The target is a putative lipoprotein from Clostridium tyrobutyricum. Its site combines a glycine-rich strand, a run of glutamates and loops bearing aromatic side chains.

Target sequence: MTSGCSPIKSQVLKQATPPIPQATLNNIIKKYVEPISVKPSFGGKAFCDYKIIDSTKKYNIIDIYISLLGQEYYTKNNKLYEGTGGVFYAILTIKEQNNNYNFVNCNISRAEEEEDSLKIFPESVRKKLGKSSERNYFNNFSSNKIRQKAEAYFKMVKISN

The starting design is an 81-residue minibinder: QEEPSLYVIEFTATKKDEDGKLLRLRVYIVGKYTEKKLRRIVRRLRRIAKASGASAEIRVFKVSPGAPLDPPPDFRPELLQ

A model of the two together, with the target as the first chain:
Amino acid sequence: MTSGCSPIKSQVLKQATPPIPQATLNNIIKKYVEPISVKPSFGGKAFCDYKIIDSTKKYNIIDIYISLLGQEYYTKNNKLYEGTGGVFYAILTIKEQNNNYNFVNCNISRAEEEEDSLKIFPESVRKKLGKSSERNYFNNFSSNKIRQKAEAYFKMVKISN
Amino acid sequence: QEEPSLYVIEFTATKKDEDGKLLRLRVYIVGKYTEKKLRRIVRRLRRIAKASGASAEIRVFKVSPGAPLDPPPDFRPELLQ
Repeated sequence: MTSGCSPIKSQVLKQATPPIPQATLNNIIKKYVEPISVKPSFGGKAFCDYKIIDSTKKYNIIDIYISLLGQEYYTKNNKLYEGTGGVFYAILTIKEQNNNYNFVNCNISRAEEEEDSLKIFPESVRKKLGKSSERNYFNNFSSNKIRQKAEAYFKMVKISN
Repeated sequence: QEEPSLYVIEFTATKKDEDGKLLRLRVYIVGKYTEKKLRRIVRRLRRIAKASGASAEIRVFKVSPGAPLDPPPDFRPELLQ
């Protein structure tokens, strides 16, 4: 077997800002992560917001370590209601090829206990969260931003029907 | 042995930011739980709110098979501590 791929050239890069255009990342999350962020048990649609904790790149594989707020919204009598929701840790994996970025996988931890949910992360990522990771639950997200997404979606869906 | 039932847990957490603006998060958790497991979930939600400096209001609803989830049908205050 040839060792043509040098490990030194493909060293892992750790950075807080992932090496992917923000708009591209937003589109990937909207398409592949948002629908699975929560189970829409009330018959509505899932929406999400996220915060990036860290990222790594090894060869053409980008792992993005995120805190994810998922929130279902549904309508009844032309009013918008909150449904299923939660905050989760997740690893979003993206493959880069010639400045194209393709979704590979999103591993969303569903563990009920904080300590168990963090086990999906490498130790270095867990250290960035520190001892106050539970305390960032409300400070990291804007419920208004998610609600605005839901308002736009349901108005467009209702108008089209 | 306890039989799991379908529950809906309403978790509302409220906190003021540095500017005095009210921050609110309301989420629903839906699942089949024993009463023992449900009490553990409620306890954890209170711990999360306390750790965040937020007040928590938790309502637990038992859902009959086939009943719609909205509005929640039966509030179960006895399942809270």

All structures and binding outcomes here are a model's in silico predictions, not measurements. Each step mutates the binder and is compared with the baseline, the best design so far.

Q: What do Phe11Asn, Lys15Glu and Pro71Asp do to the starting design?

A: By the model, it becomes far less likely to bind. Binder position 15 loses its hydrogen bond to target Asn139, and positions 11 and 71 lose faint contacts. The pose shifts, costing some packing on target Tyr137 and Phe138.

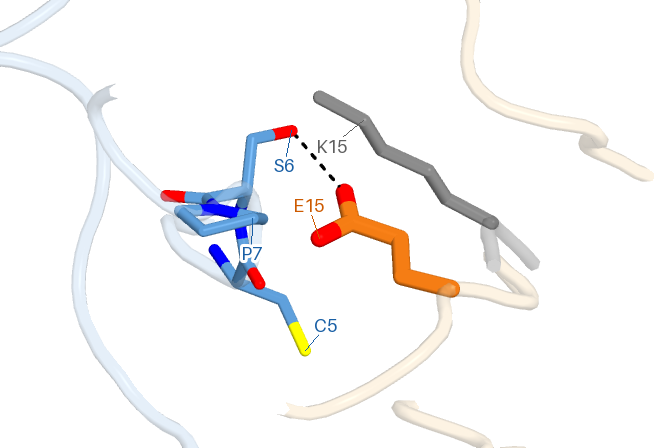
Lys15Glu near target Cys5, Ser6 and Pro7, with the old binder overlaid on the new pose (old side chain gray, new orange, target residues blue). Dashes in these pictures mark polar contacts in a single prediction; the description keeps to bonds found in a majority of the models.

Q: How does the design fare with Leu25Asp, Ala49Val and Leu69Glu?

A: Binding is far less likely, by the model, which cannot place this variant confidently. Binder Leu25 lay against target Leu69, Tyr137 and Phe138, and the binder's own Leu69 against target Ser41 and Phe42. Carboxylates probably suit these largely nonpolar patches poorly.

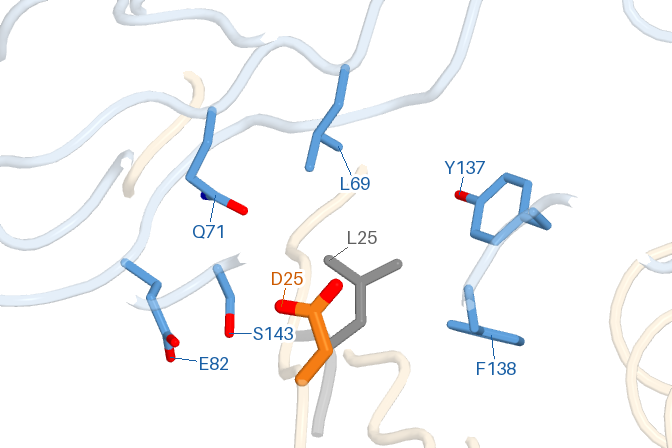
Leu25Asp, overlaid on the earlier pose, among target Leu69, Tyr137 and Phe138.

Q: What follows from Arg24Lys with Tyr33Leu?

A: The model finds the variant less likely to bind. Binder Lys24 keeps the backbone hydrogen bond to target Ser143 but loses the salt bridge to target Glu82, perhaps lacking arginine's reach. Position 33 also stops grazing target Glu112.

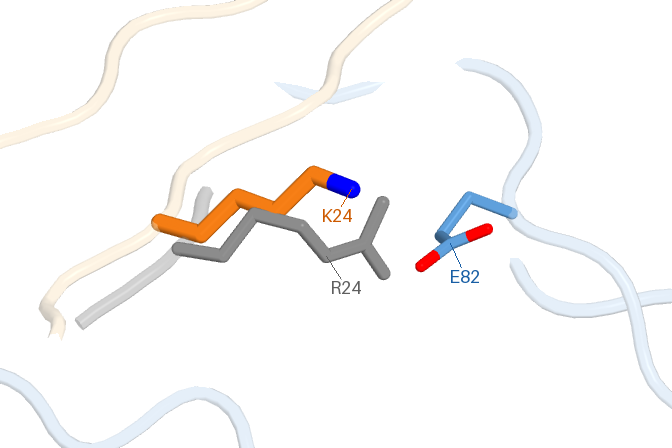
Arg24Lys beside target Glu82.

Q: What about Tyr33His with Ser52Gly?

A: Predicted binding is about as likely as before, so the baseline stays. Glycine gives up serine's hydrogen bond to the backbone of target Glu134, while binder Ile48 gains packing on target Phe138, possibly compensating. Binder His33 brushes target Glu112, as tyrosine did.

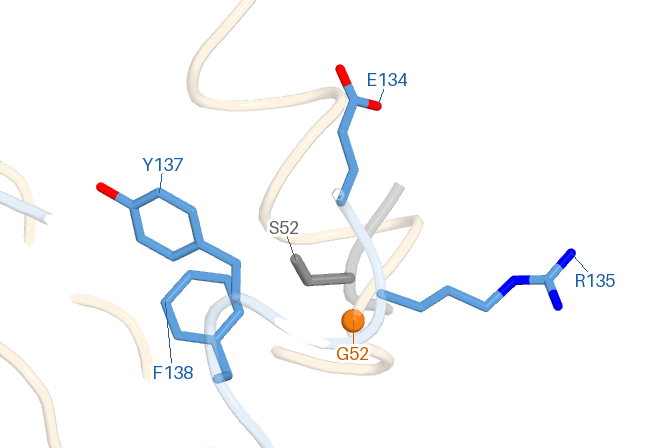
Ser52Gly with target Glu134, Arg135, Tyr137 and Phe138.

Q: How do Tyr33Arg, Ser52Trp and Ala54Leu fare together?

A: They make binding less likely, by the model, despite a new salt bridge from binder Arg33 to target Glu112. Tryptophan rests on target Arg135 and Asn136 without serine's hydrogen bond, and binder Ile48 leaves target Tyr137. The added bulk may disturb the fit.

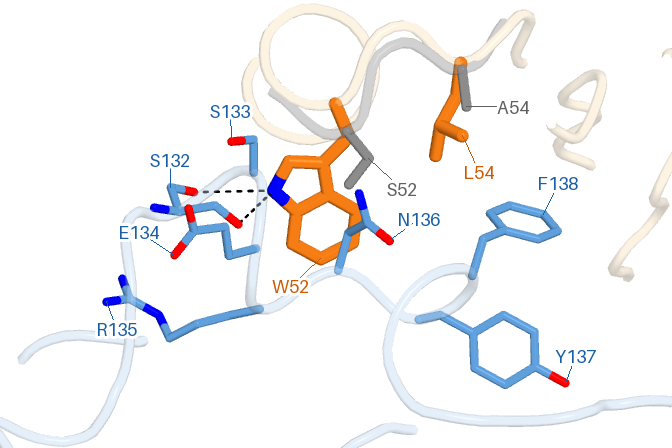
Ser52Trp and Ala54Leu along target Ser132 to Phe138.

Q: What happens when Arg24Lys accompanies Val27Leu?

A: This design is predicted less likely to bind. Leucine keeps valine's contact with target Gly85, and binder Arg44 gains a salt bridge to target Glu114. Both Lys24 variants lose the bridge to target Glu82, suggesting that it matters.

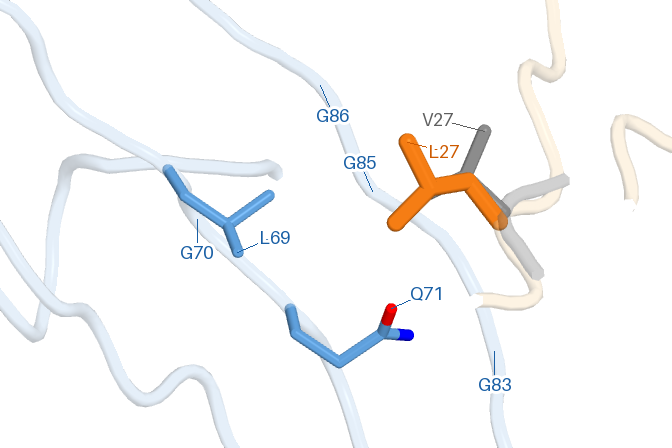
Val27Leu near target Gly83, Gly85 and Gly86.

Q: What comes of Leu25Thr with Ala49Val?

A: The modelled likelihood of binding falls. Small, polar threonine loses leucine's packing on target Leu69, Tyr137 and Phe138, which suggests a need for nonpolar bulk. Binder Val49 makes no lasting target contact, but it accompanies both Leu25 mutations and could contribute.

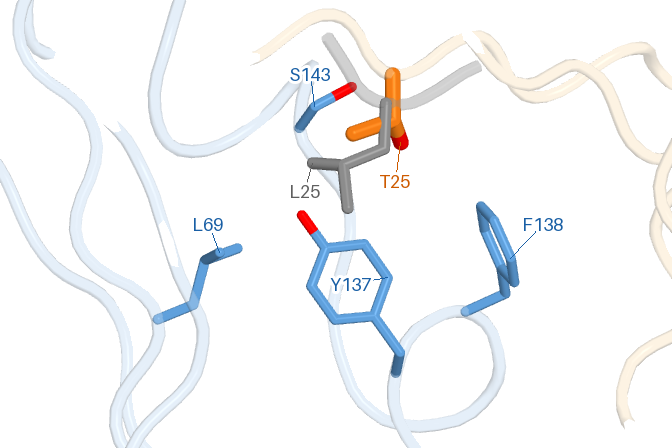
Leu25Thr among target Leu69, Tyr137, Phe138 and Ser143.

Q: Where does a step combining Arg24Glu and Tyr33His lead?

A: To a design far less likely to bind, by the model. The salt bridge to target Glu82 disappears, and only a faint touch on target Ser143 remains. Since Tyr33His was tolerated alongside Ser52Gly, the charge reversal is the likelier cause.

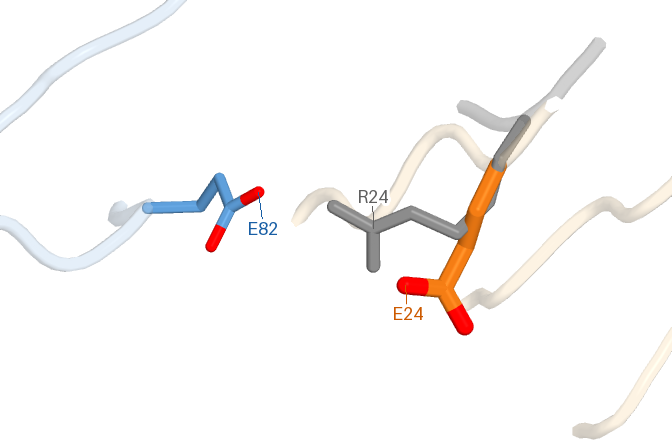
Arg24Glu beside target Glu82.

Q: What is the effect of Arg26Lys with Ser52Ala?

A: The model rates binding less likely. Lysine still lies against target Glu82, and alanine against target Phe138. The hydrogen bond to target Glu134 goes, but the Ser52Gly variant lost it without penalty, so the contacts leave this result unexplained.

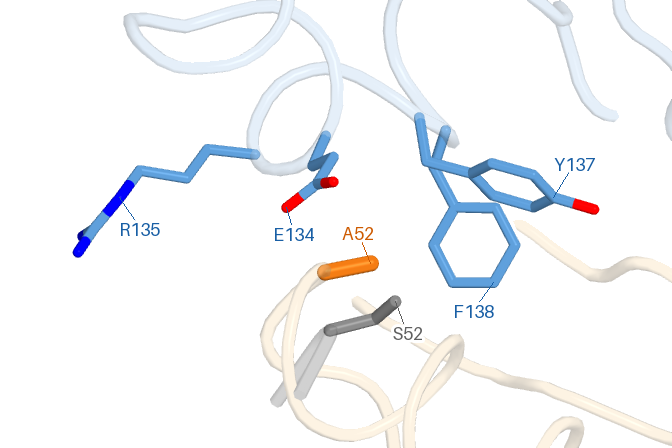
Ser52Ala with target Glu134, Arg135, Tyr137 and Phe138.

Q: How does the baseline respond to Phe11Trp and Ala13Gly?

A: It becomes less likely to bind, by the model. Tryptophan reaches target Phe138, while binder position 13 nearly loses that ring along with its methyl group. Flexible glycine may also loosen the binder's first strand.

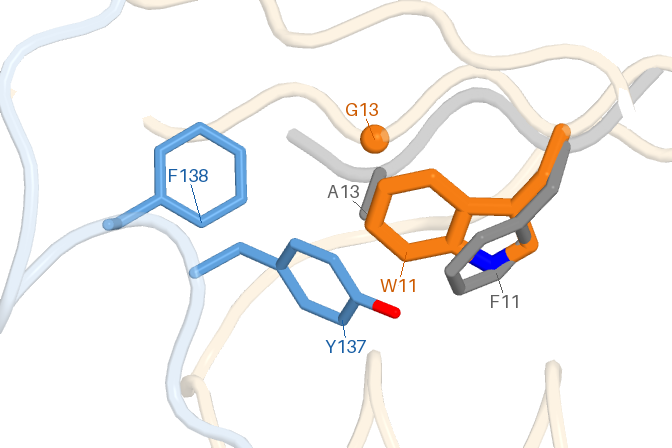
Phe11Trp and Ala13Gly beside target Tyr137 and Phe138.

Q: What about Arg26His with Ser52Asn?

A: The model finds this design more likely to bind, and it becomes the baseline. On the binder's second strand, His26 adds a hydrogen bond to target Glu82. On its helix, Asn52 bonds to the backbones of target Glu134 and Tyr137 and nestles against target Arg135, Tyr137 and Phe138. The amide offers more reach and bonding groups than serine, though either mutation could supply the gain.

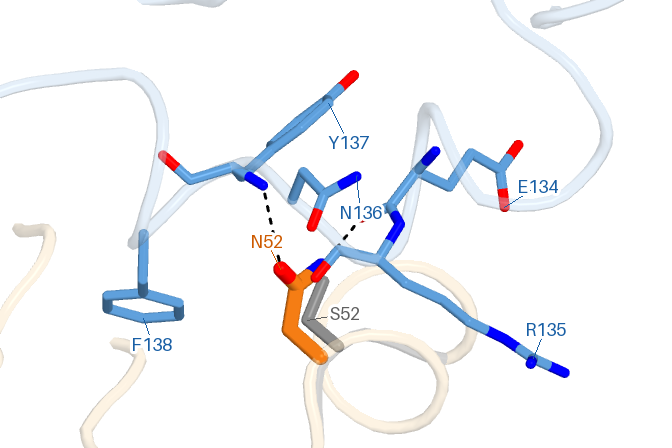
Ser52Asn along target Glu134 to Phe138.

Q: From this baseline, what do His26Asn and Ala51Glu do?

A: Binding becomes far less likely, by the model. Binder Asn26 touches target Glu82 without histidine's hydrogen bond, and binder Glu51 sits close to target Glu134. Both the lost bond and repulsion between the acids plausibly contribute.

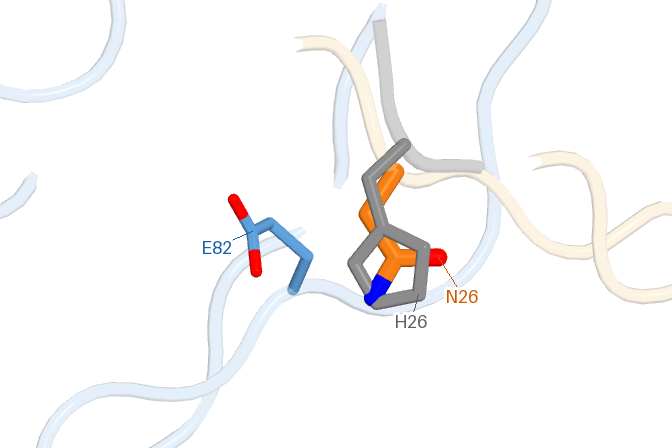
His26Asn beside target Glu82.

Q: What results from Lys21Glu, Tyr28Val and Arg44Tyr?

A: The variant is predicted far less likely to bind. Binder Val28 loses the ring's packing on target Phe42 and Glu82 and the backbone hydrogen bond to target Gly83, probably weakening the pairing of strands. Binder Tyr44 lacks arginine's bond to the backbone of target Glu112. Position 21 has no stable contact either way.

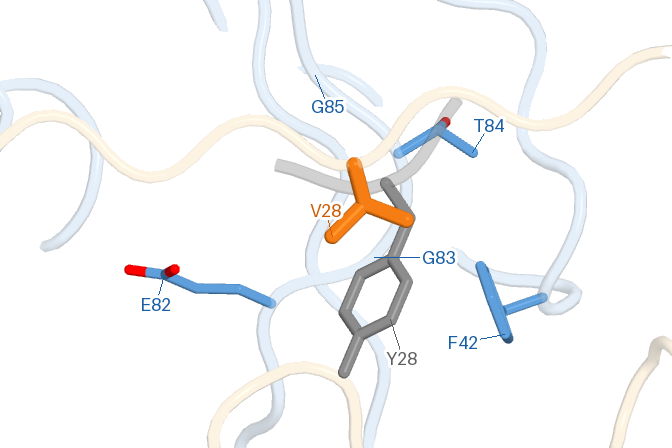
Tyr28Val with target Phe42 and Glu82 to Gly85.

Q: How do Val27Phe, Tyr28Phe and Lys32Glu fare?

A: By the model, binding is more likely, and all three join the baseline. Binder Phe27 extends beyond target Gly85 to target Gly86 and Glu112, probably because glycines leave room for a ring. Binder Phe28 retains the strand pairing and contact with target Phe42, while binder Glu32 has no lasting target partner. Elsewhere, binder Ile29 now meets target Arg110 and Glu112, and binder Tyr33 hydrogen-bonds to target Glu113. No single mutation can be credited.

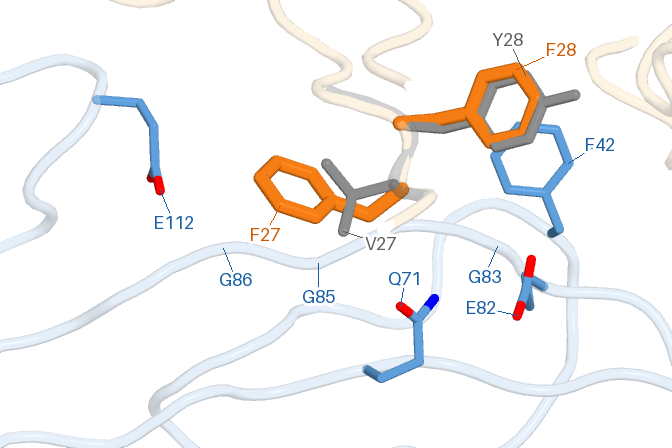
Tyr28Phe and Val27Phe with target Phe42, Gly83, Gly85, Gly86 and Glu112.

Q: What happens with Lys21Glu, Glu35Leu and Pro73Leu?

A: The predicted chance of binding hardly moves, and the baseline stays. None of these positions holds the target firmly. Packing gained elsewhere, including on target Glu114 and Glu115, may offset hydrogen bonds lost at target Tyr137 and Ser143.

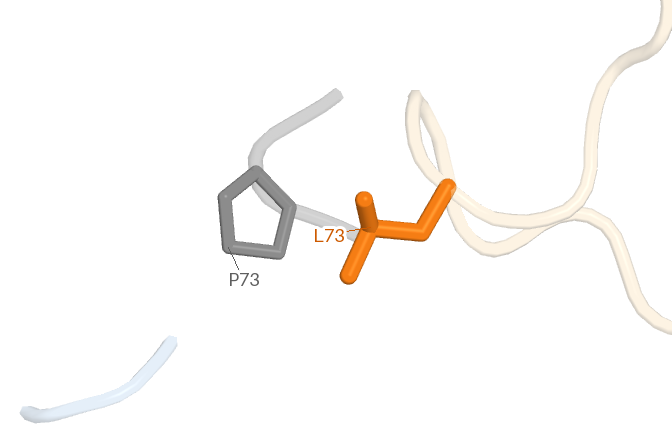
Pro73Leu, with the old binder overlaid on the new pose and no target residue close enough to draw.

Q: What do Arg40Ala, Phe75Met and Arg76Phe bring?

A: The design is about equally likely to bind, by the model, and is not kept. Binder positions 40 and 75 lose only glancing contacts with target Glu115 and Phe42, and position 76 remains unengaged. Binder Arg24 also loses its backbone bond to target Ser143.

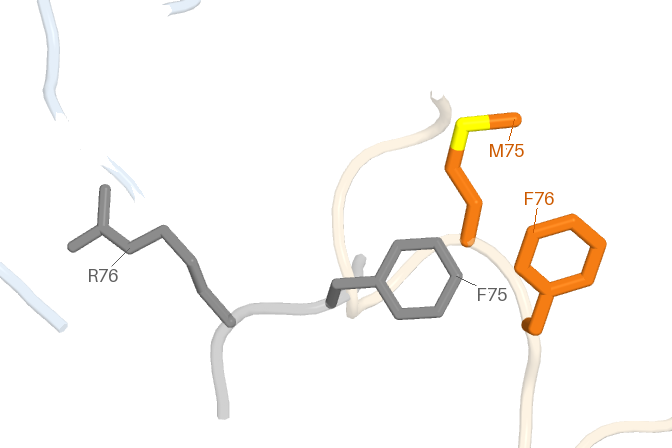
Arg76Phe and Phe75Met, with the old binder overlaid on the new pose and no target residue within drawing range.

Q: What follows from Ile48Val, Phe75Met and Arg76Gly?

A: The model sees binding as about equally likely, leaving the baseline in place. The shorter binder Val48 lets go of target Glu134 but still meets target Tyr137, which binder Phe27 now also reaches. The two loop mutations make little or no target contact.

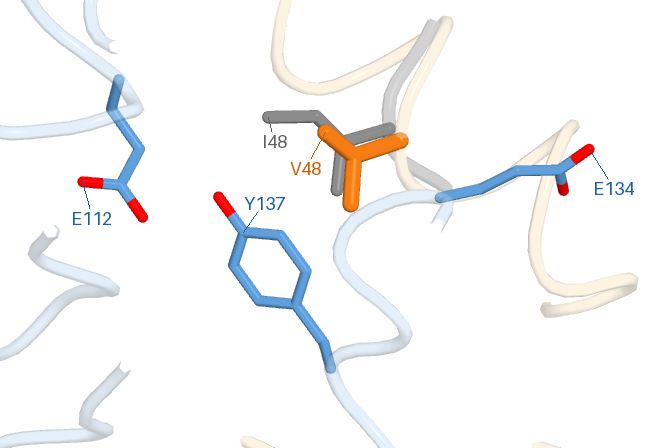
Ile48Val with target Glu112, Glu134 and Tyr137.

The best design overall carries Arg26His, Val27Phe, Tyr28Phe, Lys32Glu and Ser52Asn. By the model, it is more likely to bind than the start, and its interface is confidently predicted.

Final sequence: QEEPSLYVIEFTATKKDEDGKLLRLHFFIVGEYTEKKLRRIVRRLRRIAKANGASAEIRVFKVSPGAPLDPPPDFRPELLQ

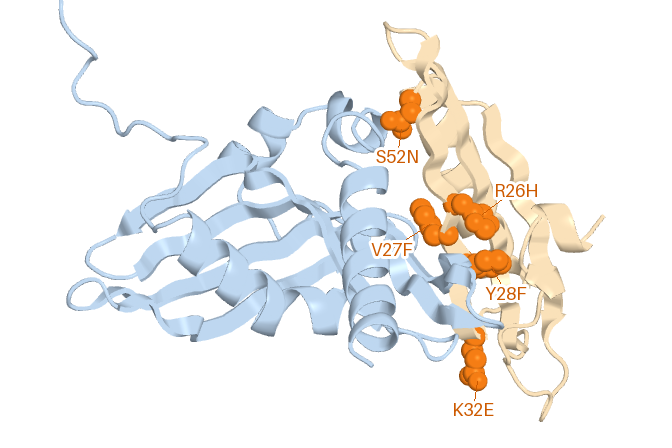
The final complex, with the target pale blue, the binder pale orange and side chains that differ from the start as orange spheres.

The predictions favor a binder strand that pairs with the backbone of target Gly83 and Gly85. Along it, they favor Arg24 and His26 as polar partners for target Glu82, and nonpolar Leu25 against target Leu69, Tyr137 and Phe138. Aromatic rings suit binder position 27, over the target's glycines, and position 28, against target Phe42. On the binder's helix, the favored design has the amide of Asn52 bonding to the backbones of target Glu134 and Tyr137, a nonpolar residue at 48, and Arg44 and Arg47 pairing with target Glu115 and Glu134.

The predictions disfavor acids at binder positions 24 and 51, near target glutamates, as well as small polar residues at 25, loss of the ring at 28 and very bulky residues at 52 and 54. Because every step combines mutations, each of these preferences is an inference.